How does a binder grip a surface where acidic and polar side chains, comfortable in water, surround only a few nonpolar ones? Every polar group it buries needs a partner to replace the water lost. That is the problem posed by a largely helical site on the KTSC domain-containing protein of Methanobrevibacter arboriphilus, approached here with a nanobody.

Target sequence: MDRVPVNSKDLASVGYDPITQTLEVELLNKKIYHFYGVSNADHEDLLSADSHGTYFSKYIKEKYPYKKL

Starting nanobody: QVQLVESGGGLVQAGGSLRLSCAASGFTNTFIHRAWFRRAPGKEREFVAAITGVYGSTYYTDSVKGRFTISRDHAKNTVSLQMNSLRPEDTAVYYCARFTNLRSFGSEENVKYWGQGTRVTVSA

The two are predicted to dock like this:
């Protein structure tokens, strides 16, 4: 999955597949996660947010089931 | 420093067209959501149109649907509002806005940054 870099203290890059609704998140420690059932709105708001890490922790990390890759 | 600068306002006859532009500078994030609001004389500022930062999805208030088109030039980090079939009731100061929440984009309380505004006057 292609990812775009983000300017964040916690996240390195973010990718999203709207067909499968899968969000891929690379952390600065190089760990990669898939979050499932992530809405287009949450993906866009994550990327548009002033703090990507704060949005991720508040609205993604605890809301969606995930798998560590 | 973050800045939104509108341009393209002016005087136009009813039925005419104008194209507004909003240049964004100083933003490190290239995925910012943007909107146009307007304030008619004696009225509160109201939502006109929005475009999302990632997918470019567009939203319009009912009174401008089919007449106004919001668009984005990602390379220039500009957002434009093409206003066709203008009516006297479209007379207002038009503001470019940066908002952060798609679920509440029509509310000015969700606007993080405002431009200074550009005046549009539509004469009968």
């Amino acid at each position: 999955m292609d990812r775009v870099p983000v300017n964040s203290k916690d996240l390195a890059s973010v990718g999203y597949d709207p067909i499968t609704q899968t969000l891929e998140v690379e952390l600065l420690n190089k760990k990669i996660y898939h979050f499932y059932g992530v809405s287009n709105a949450d993906h866009e708001d994550l990327l548009s947010a002033d703090s990507h890490g704060t949005y991720f922790s508040k609205y993604i990390k605890e809301k969606y089931p995930y798998k560590k890759l | 420093q973050v800045q939104l600068v509108e341009s393209g306002g002016g005087l136009v006859q009813a039925g005419g067209s104008l194209r507004l532009s909003c240049a964004a500078s100083g933003f490190t994030n290239t995925f910012i959501h943007r909107a146009w609001f307007r304030r008619a004389p004696g009225k509160e500022r109201e939502f006109v149109a929005a475009i999302t930062g990632v997918y470019g999805s567009t939203y319009y208030t009912d009174s401008v649907k089919g007449r106004f088109t919001i668009s984005r030039d990602h390379a220039k980090n500009t957002v434009s509002l093409q206003m066709n079939s203008l009516r006297p009731e479209d007379t207002a100061v038009y503001y470019c806005a940066r908002f952060t929440n798609l679920r509440s984009f029509g509310s000015e309380e969700n606007v993080k940054y405002w431009g200074q505004g550009t005046r549009v006057t539509v004469s009968a």

Residues are numbered sequentially along each chain, not by an antibody scheme. Each candidate makes substitutions in the working design, the best binder so far, and is compared with it. All structures and outcomes are computed predictions, plausible but untested by experiment.

## Candidate 1

True or false: Phe31Val + Val54Ile weakens binding to the target.

Result: True, predicted binding is weaker. Phe31 in the binder's CDR1 loop rests against target Val4 and Leu47, and Val54 in CDR2 against target Glu44 and Leu47. The variant has no reliable bound arrangement. Losing the ring may cost nonpolar contact, but the two effects cannot be separated.

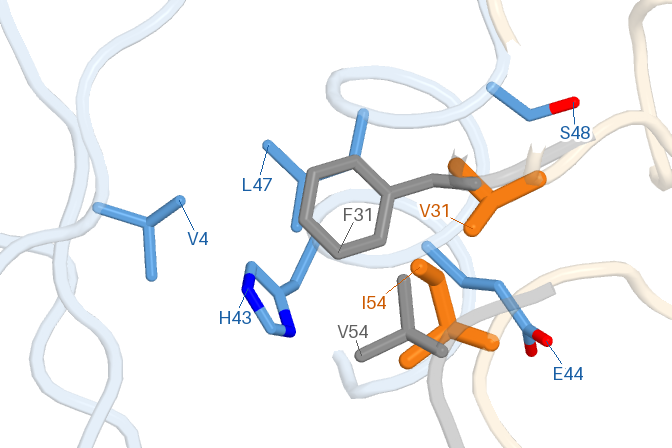
Phe31Val + Val54Ile near target Val4, Glu44 and Leu47, with old side chains gray, new ones orange and target residues blue. Only one of the repeated predictions is pictured each time, with dashes for its possible hydrogen bonds; the text follows the consensus of the predictions, so the two can differ.

## Candidate 2

Choose one label for Thr52Lys: beneficial, detrimental, or neutral.

Result: Detrimental, by prediction. Thr52 in CDR2 touches target Glu44 and hydrogen-bonds to it. Lysine offers a complementary charge, yet the complex cannot be modelled with confidence, perhaps because the side chain is too long for so close a partner.

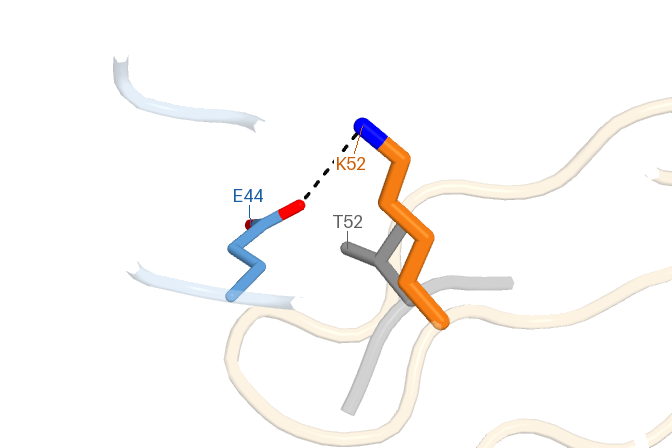
Thr52Lys beside target Glu44.

## Candidate 3

Would His33Asn hurt how this binder sticks to the target?

Result: Yes, it is predicted to hurt. His33 in CDR1 lies against target Glu44 and Ser48, hydrogen-bonding to Asp45 by its side chain and to Ser48 by its backbone. With asparagine, the binder's placement is uncertain. The smaller amide may not span the same residues.

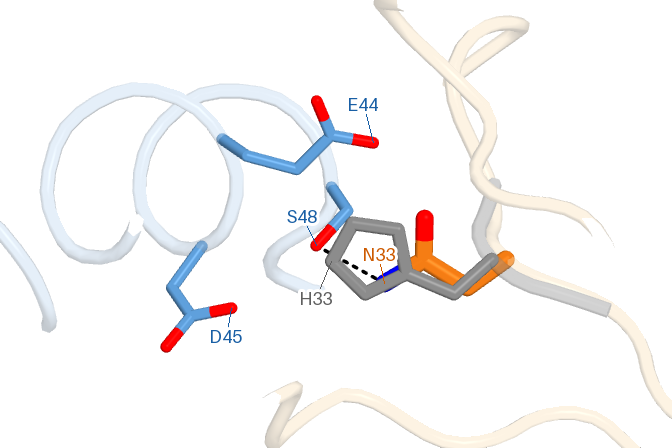
His33Asn with target Glu44, Asp45 and Ser48.

## Candidate 4

True or false: Thr52His makes the nanobody a weaker binder.

Result: True, it is expected to bind more weakly. No dependable structure shows what replaces threonine's hydrogen bond to target Glu44. Histidine and lysine differ chemically but are both larger than threonine, which suggests limited room here.

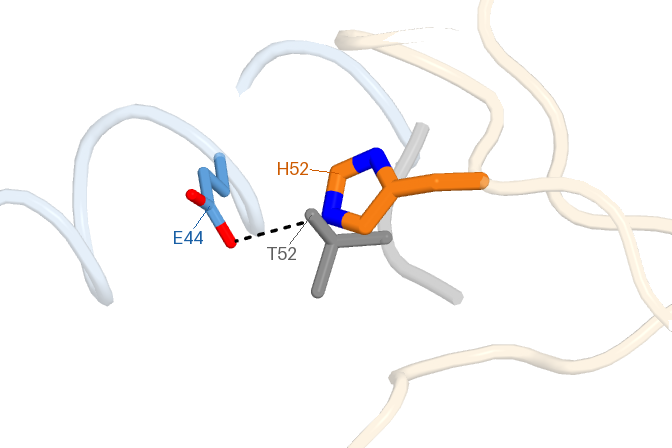
Thr52His beside target Glu44.

## Candidate 5

Is Thr52Ser + Val54Tyr beneficial, detrimental, or neutral?

Result: Beneficial, with a large predicted gain. Binder Ser52 keeps the hydrogen bond to target Glu44 but gives up threonine's packing. Tyr54 retains valine's contacts with target Glu44 and Leu47 and also reaches Val4 and His43. In CDR3, Arg103 gains a hydrogen bond to target Ser39, while Leu102 leaves target Ala41.

The ring's wider coverage is a plausible cause, since burying nonpolar surface is generally favorable, although neither substitution is tested alone. Both enter the working design.

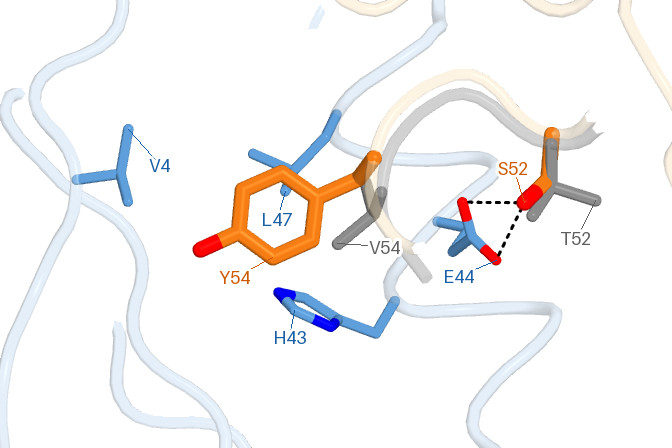
Thr52Ser + Val54Tyr with target Val4, His43, Glu44 and Leu47.

## Candidate 6

Would Asn29His + His33Phe hurt the binder's hold?

Result: Yes, it is predicted to hurt badly. Asn29 in CDR1 hydrogen-bonds to the target backbone at Leu47, Ser48 and Ala49, and binder His33 bonds to target Asp45. The variant cannot be placed reliably. Phenylalanine's side chain offers aspartate no hydrogen bond, though added bulk at position 29 may also matter.

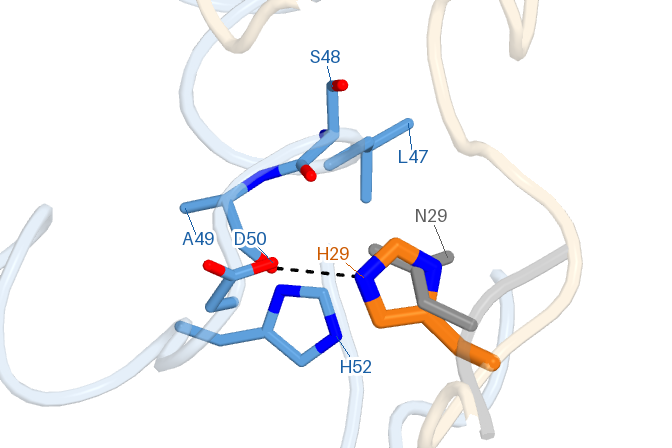
Asn29His, one of the two substitutions, near target Leu47, Ser48 and Ala49.

## Candidate 7

True or false: Tyr54Gln + Arg98Trp weakens binding.

Result: True, modelled binding is far weaker, and no convincing complex emerges. Glutamine removes the ring covering target Val4, His43, Glu44 and Leu47. Tryptophan removes the CDR3 arginine that hydrogen-bonds to target Ser48 and forms a salt bridge with Asp50. Either loss could be responsible.

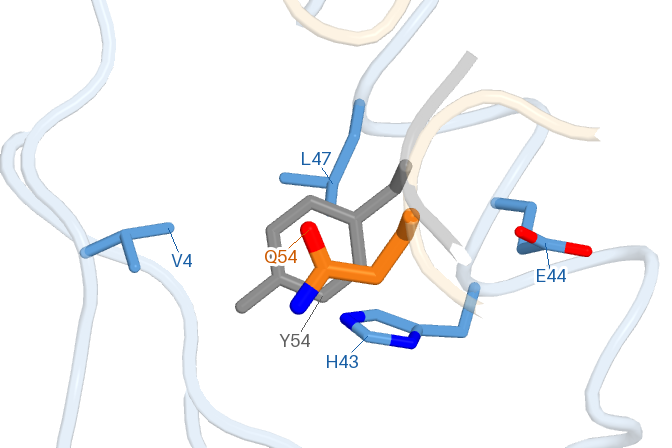
The Tyr54Gln substitution with target Val4, His43, Glu44 and Leu47.

## Candidate 8

Choose one label for His33Asn, now alongside binder Ser52 and Tyr54: beneficial, detrimental, or neutral.

Result: Strongly detrimental in the prediction. Histidine's contacts with target Glu44, Asp45 and Ser48 again give way to an uncertain arrangement. The revised CDR2 apparently cannot compensate for a ring that both packs and hydrogen-bonds.

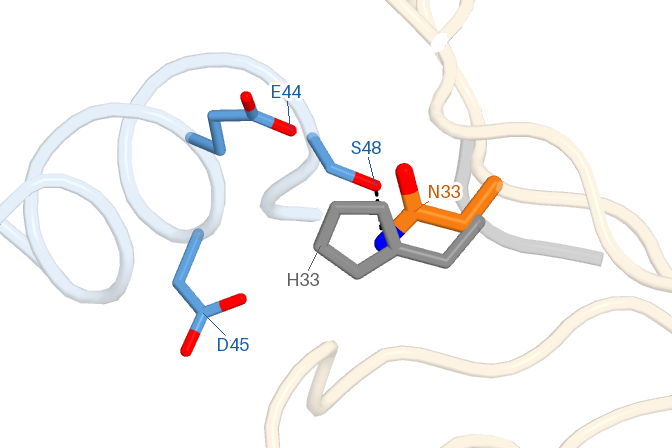
His33Asn beside target Glu44, Asp45 and Ser48.

## Candidate 9

Would Phe31Gln hurt how the nanobody sticks?

Result: Yes, it is expected to hurt. Binder Phe31 covers target Val4 and Leu47 and bonds through its backbone to Ser48, whereas glutamine only grazes Leu47 and Ser48. Binder His33 gains a hydrogen bond to target Ser48, but Tyr54 loses its hold on target His43 and Glu44. A ring at position 31 may therefore help seat CDR2 as well.

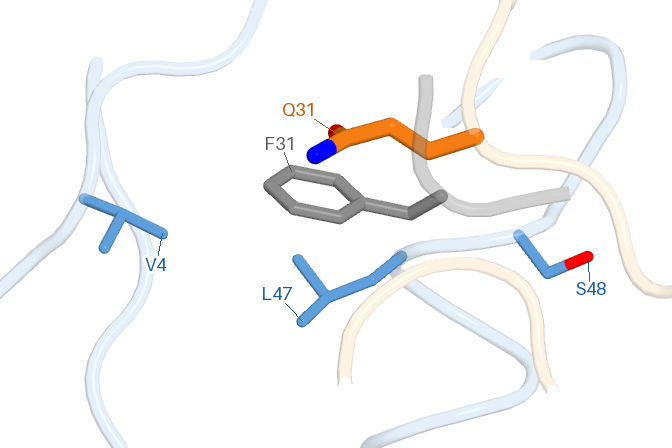
Phe31Gln with target Val4, Leu47 and Ser48.

## Candidate 10

True or false: Phe31Tyr + His33Leu makes a weaker binder.

Result: True, predicted binding falls sharply, leaving no trustworthy geometry. Tyrosine preserves a ring at the position facing target Val4 and Leu47, while leucine cannot reproduce histidine's hydrogen bond to target Asp45. Chemistry points toward position 33, but this pair alone cannot establish that.

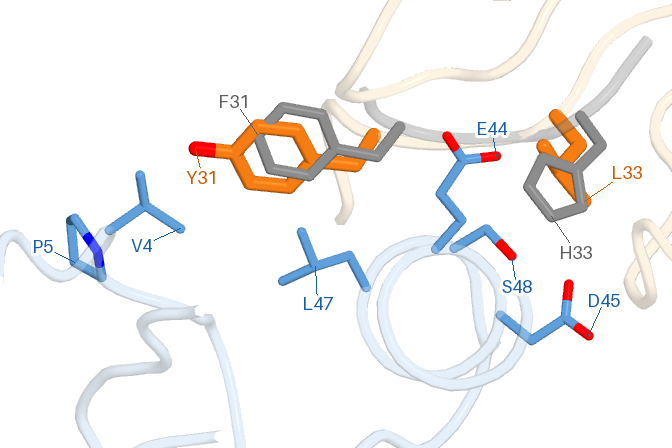
Phe31Tyr + His33Leu near target Val4, Glu44, Asp45, Leu47 and Ser48.

## Candidate 11

Which label fits Asn29Ser: beneficial, detrimental, or neutral?

Result: Beneficial, as computed. Asparagine hydrogen-bonds to the target backbone at Leu47, Ser48 and Ala49. Serine keeps only the Leu47 bond and nestles against Ser48, while neighboring binder Thr28 gains contact with target Asn7. The smaller residue may let CDR1 fit better, outweighing the bonds lost. Ser29 joins the working design.

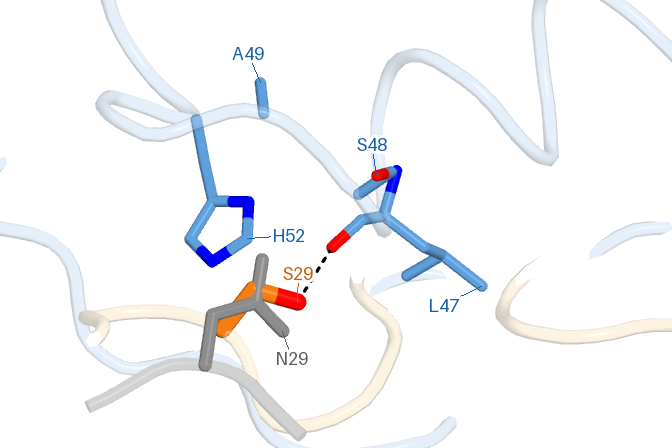
Asn29Ser beside target Leu47, Ser48 and Ala49.

## Candidate 12

Would Phe31Asp + Asn101Pro hurt binding?

Result: Yes, a large loss is predicted. Binder Asp31 still meets target Leu47 but loses the backbone hydrogen bond to Ser48. In CDR3, proline merely brushes target Asp45, as asparagine does. Binder Thr28, Ser29 and Arg103 lose contacts with target Asn7, Ser48 and Ser39, respectively. A negative charge probably suits neither leucine nor the acidic surroundings, although proline could also distort its loop.

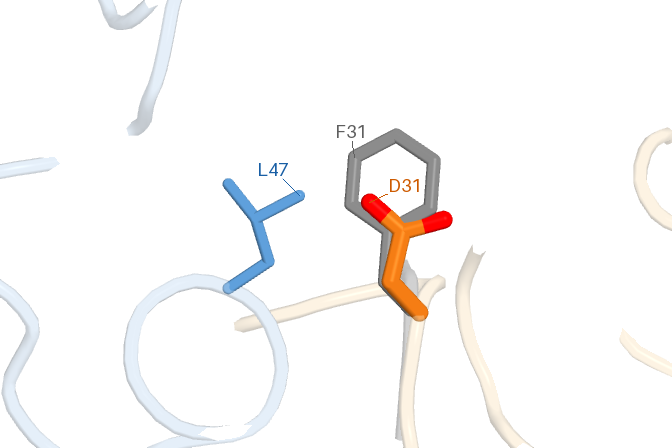
The Phe31Asp substitution beside target Leu47.

## Candidate 13

True or false: Ile32Ser + Arg103Ser weakens the binder's grip.

Result: True, the modelled grip is much weaker. Position 32 in CDR1 hardly reaches target Ser48 with either residue. Binder Arg103 hydrogen-bonds to target Ser39 and pairs with Asp42, whereas serine makes no lasting contact. Binder Thr28 also leaves target Asn7, and Arg98 loses a hydrogen bond to target Ser48. Lost charge pairing may contribute, or isoleucine may support the loop from within; the contacts do not settle which.

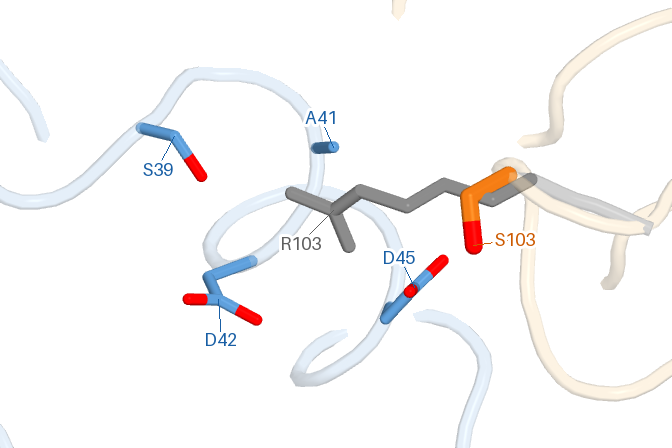
The Arg103Ser substitution near target Ser39, Ala41, Asp42 and Asp45.

## Candidate 14

Choose one label for Asn101Tyr: beneficial, detrimental, or neutral.

Result: Beneficial, according to the prediction. Where asparagine only skims target Asp45, binder Tyr101 lies against target Tyr55 and Tyr59 and hydrogen-bonds to the latter. Its ring and hydroxyl seem well matched to this aromatic patch. The gain comes even though binder Arg103 loses its links to target Ser39 and Asp42, suggesting that those are dispensable here. Tyr101 is carried into the working design.

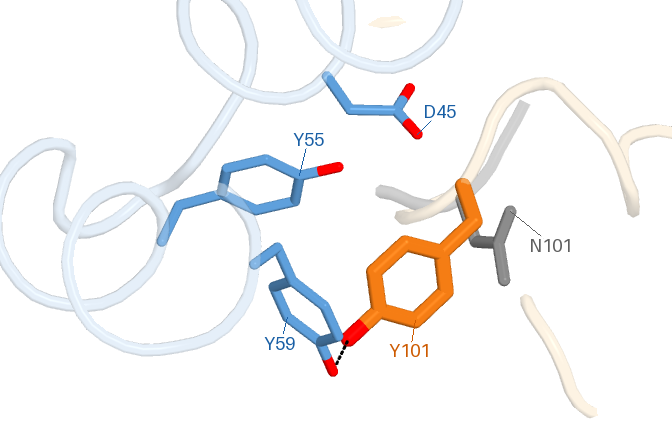
Asn101Tyr with target Asp45, Tyr55 and Tyr59.

## Candidate 15

Would Arg98Ser hurt how this binder sticks?

Result: Yes, it is predicted to hurt severely. Arginine hydrogen-bonds to both the backbone and side chain of target Ser48 and pairs with Asp50. With serine, no bound position is well supported. A short, uncharged side chain presumably lacks both the reach and the attraction, and this time the substitution stands alone.

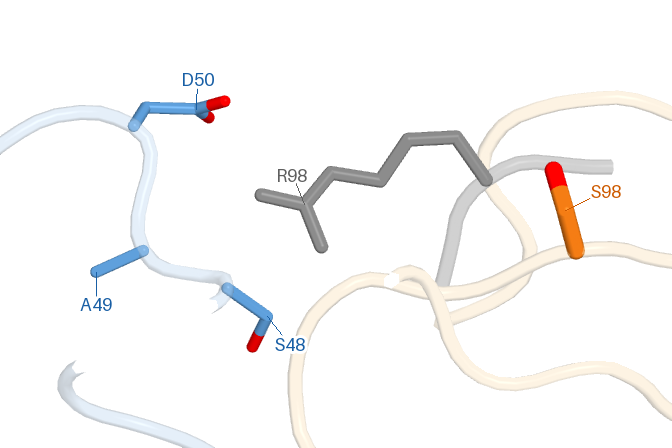
Arg98Ser near target Ser48, Ala49 and Asp50.

## Candidate 16

True or false: Phe31Tyr by itself weakens binding.

Result: False; predicted binding barely shifts. Tyrosine stays against target Leu47, though the Val4 contact and the backbone hydrogen bond to Ser48 disappear. An aromatic ring on that leucine seems sufficient, which makes His33Leu the likelier cause of the loss in candidate 10. The working design keeps Phe31.

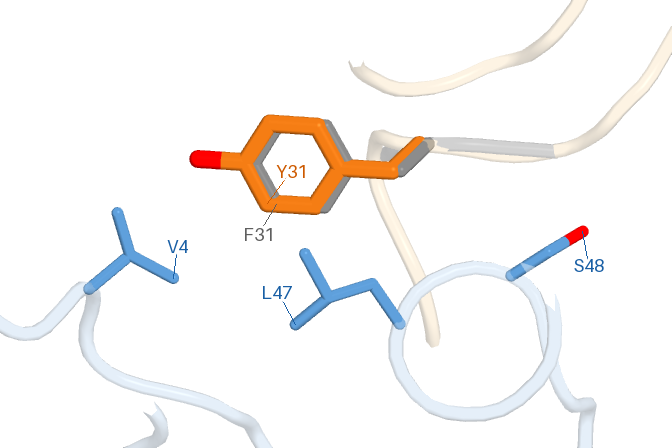
Phe31Tyr with target Val4, Leu47 and Ser48.

## Candidate 17

Is the binder's Tyr55Phe + Leu102Ile beneficial, detrimental, or neutral?

Result: Neutral, as modelled. In CDR2, Phe55 trades tyrosine's hydrogen bond to target His43 for packing and keeps the Glu44 contacts. In CDR3, Ile102 preserves the backbone hydrogen bond to target Asp45, and both it and Arg103 gain contact with target Ala41. Similar shapes and retained backbone bonds may explain the tolerance. Neither substitution is adopted.

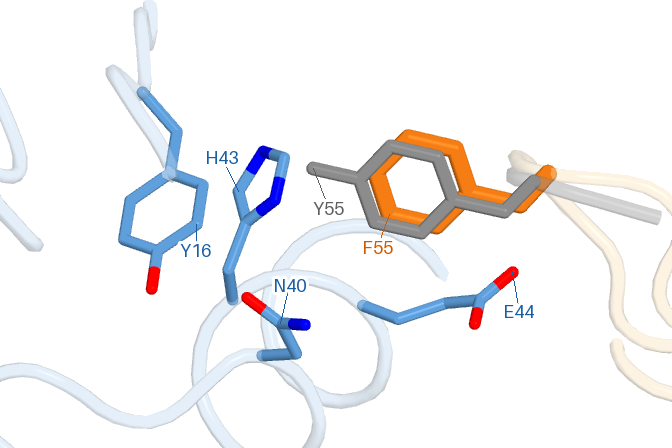
The binder's Tyr55Phe near target Tyr16, Asn40, His43 and Glu44.

## Candidate 18

Would Phe31Pro + Tyr55Phe hurt the nanobody's hold on the target?

Result: Yes, it is expected to hurt greatly, and the binder can no longer be positioned with confidence. Proline removes the aromatic ring facing target Val4 and Leu47 and constrains a backbone that otherwise bonds to Ser48. Because Tyr55Phe is tolerated in candidate 17, proline is the likelier cause, though it is not isolated. The working design is unchanged.

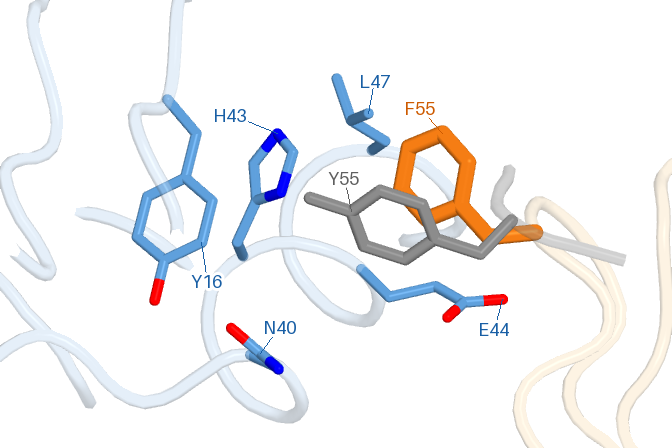
The binder's Tyr55Phe with target Asn40, His43, Glu44 and Leu47.

## The resulting design

The best design overall is candidate 14, carrying Asn29Ser + Thr52Ser + Val54Tyr + Asn101Tyr. It is predicted to bind far better than the starting nanobody, with moderate confidence in the modelled interface.

Final sequence: QVQLVESGGGLVQAGGSLRLSCAASGFTSTFIHRAWFRRAPGKEREFVAAISGYYGSTYYTDSVKGRFTISRDHAKNTVSLQMNSLRPEDTAVYYCARFTYLRSFGSEENVKYWGQGTRVTVSA

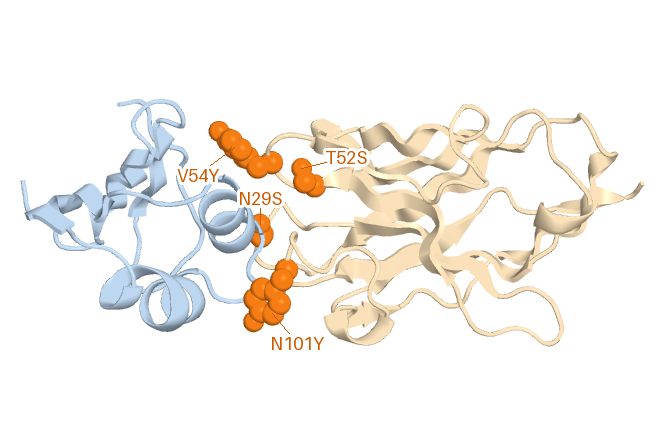
The final complex, with the target pale blue, the binder pale orange and side chains that differ from the start as orange spheres.

The predictions favor a binder that gives the target's acidic groups well-fitted partners. Binder His33 serves target Asp45, and binder Arg98 serves target Ser48 and Asp50; replacing either alone is costly. Small hydroxyl side chains appear to suit the close approaches, with serine or threonine at binder position 52 against target Glu44, and serine at position 29 against the backbone of target Leu47.

Around these polar contacts, the predictions favor aromatic rings: phenylalanine or tyrosine at binder position 31 on target Leu47, tyrosine at 54 (introduced together with Ser52) across target Val4, His43 and Leu47, and tyrosine at 101 on target Tyr55 and Tyr59. Binder positions 55 and 102 tolerate the conservative pair tried. The changes to avoid are larger residues at 52, nonaromatic residues at 31, and loss of His33 or Arg98.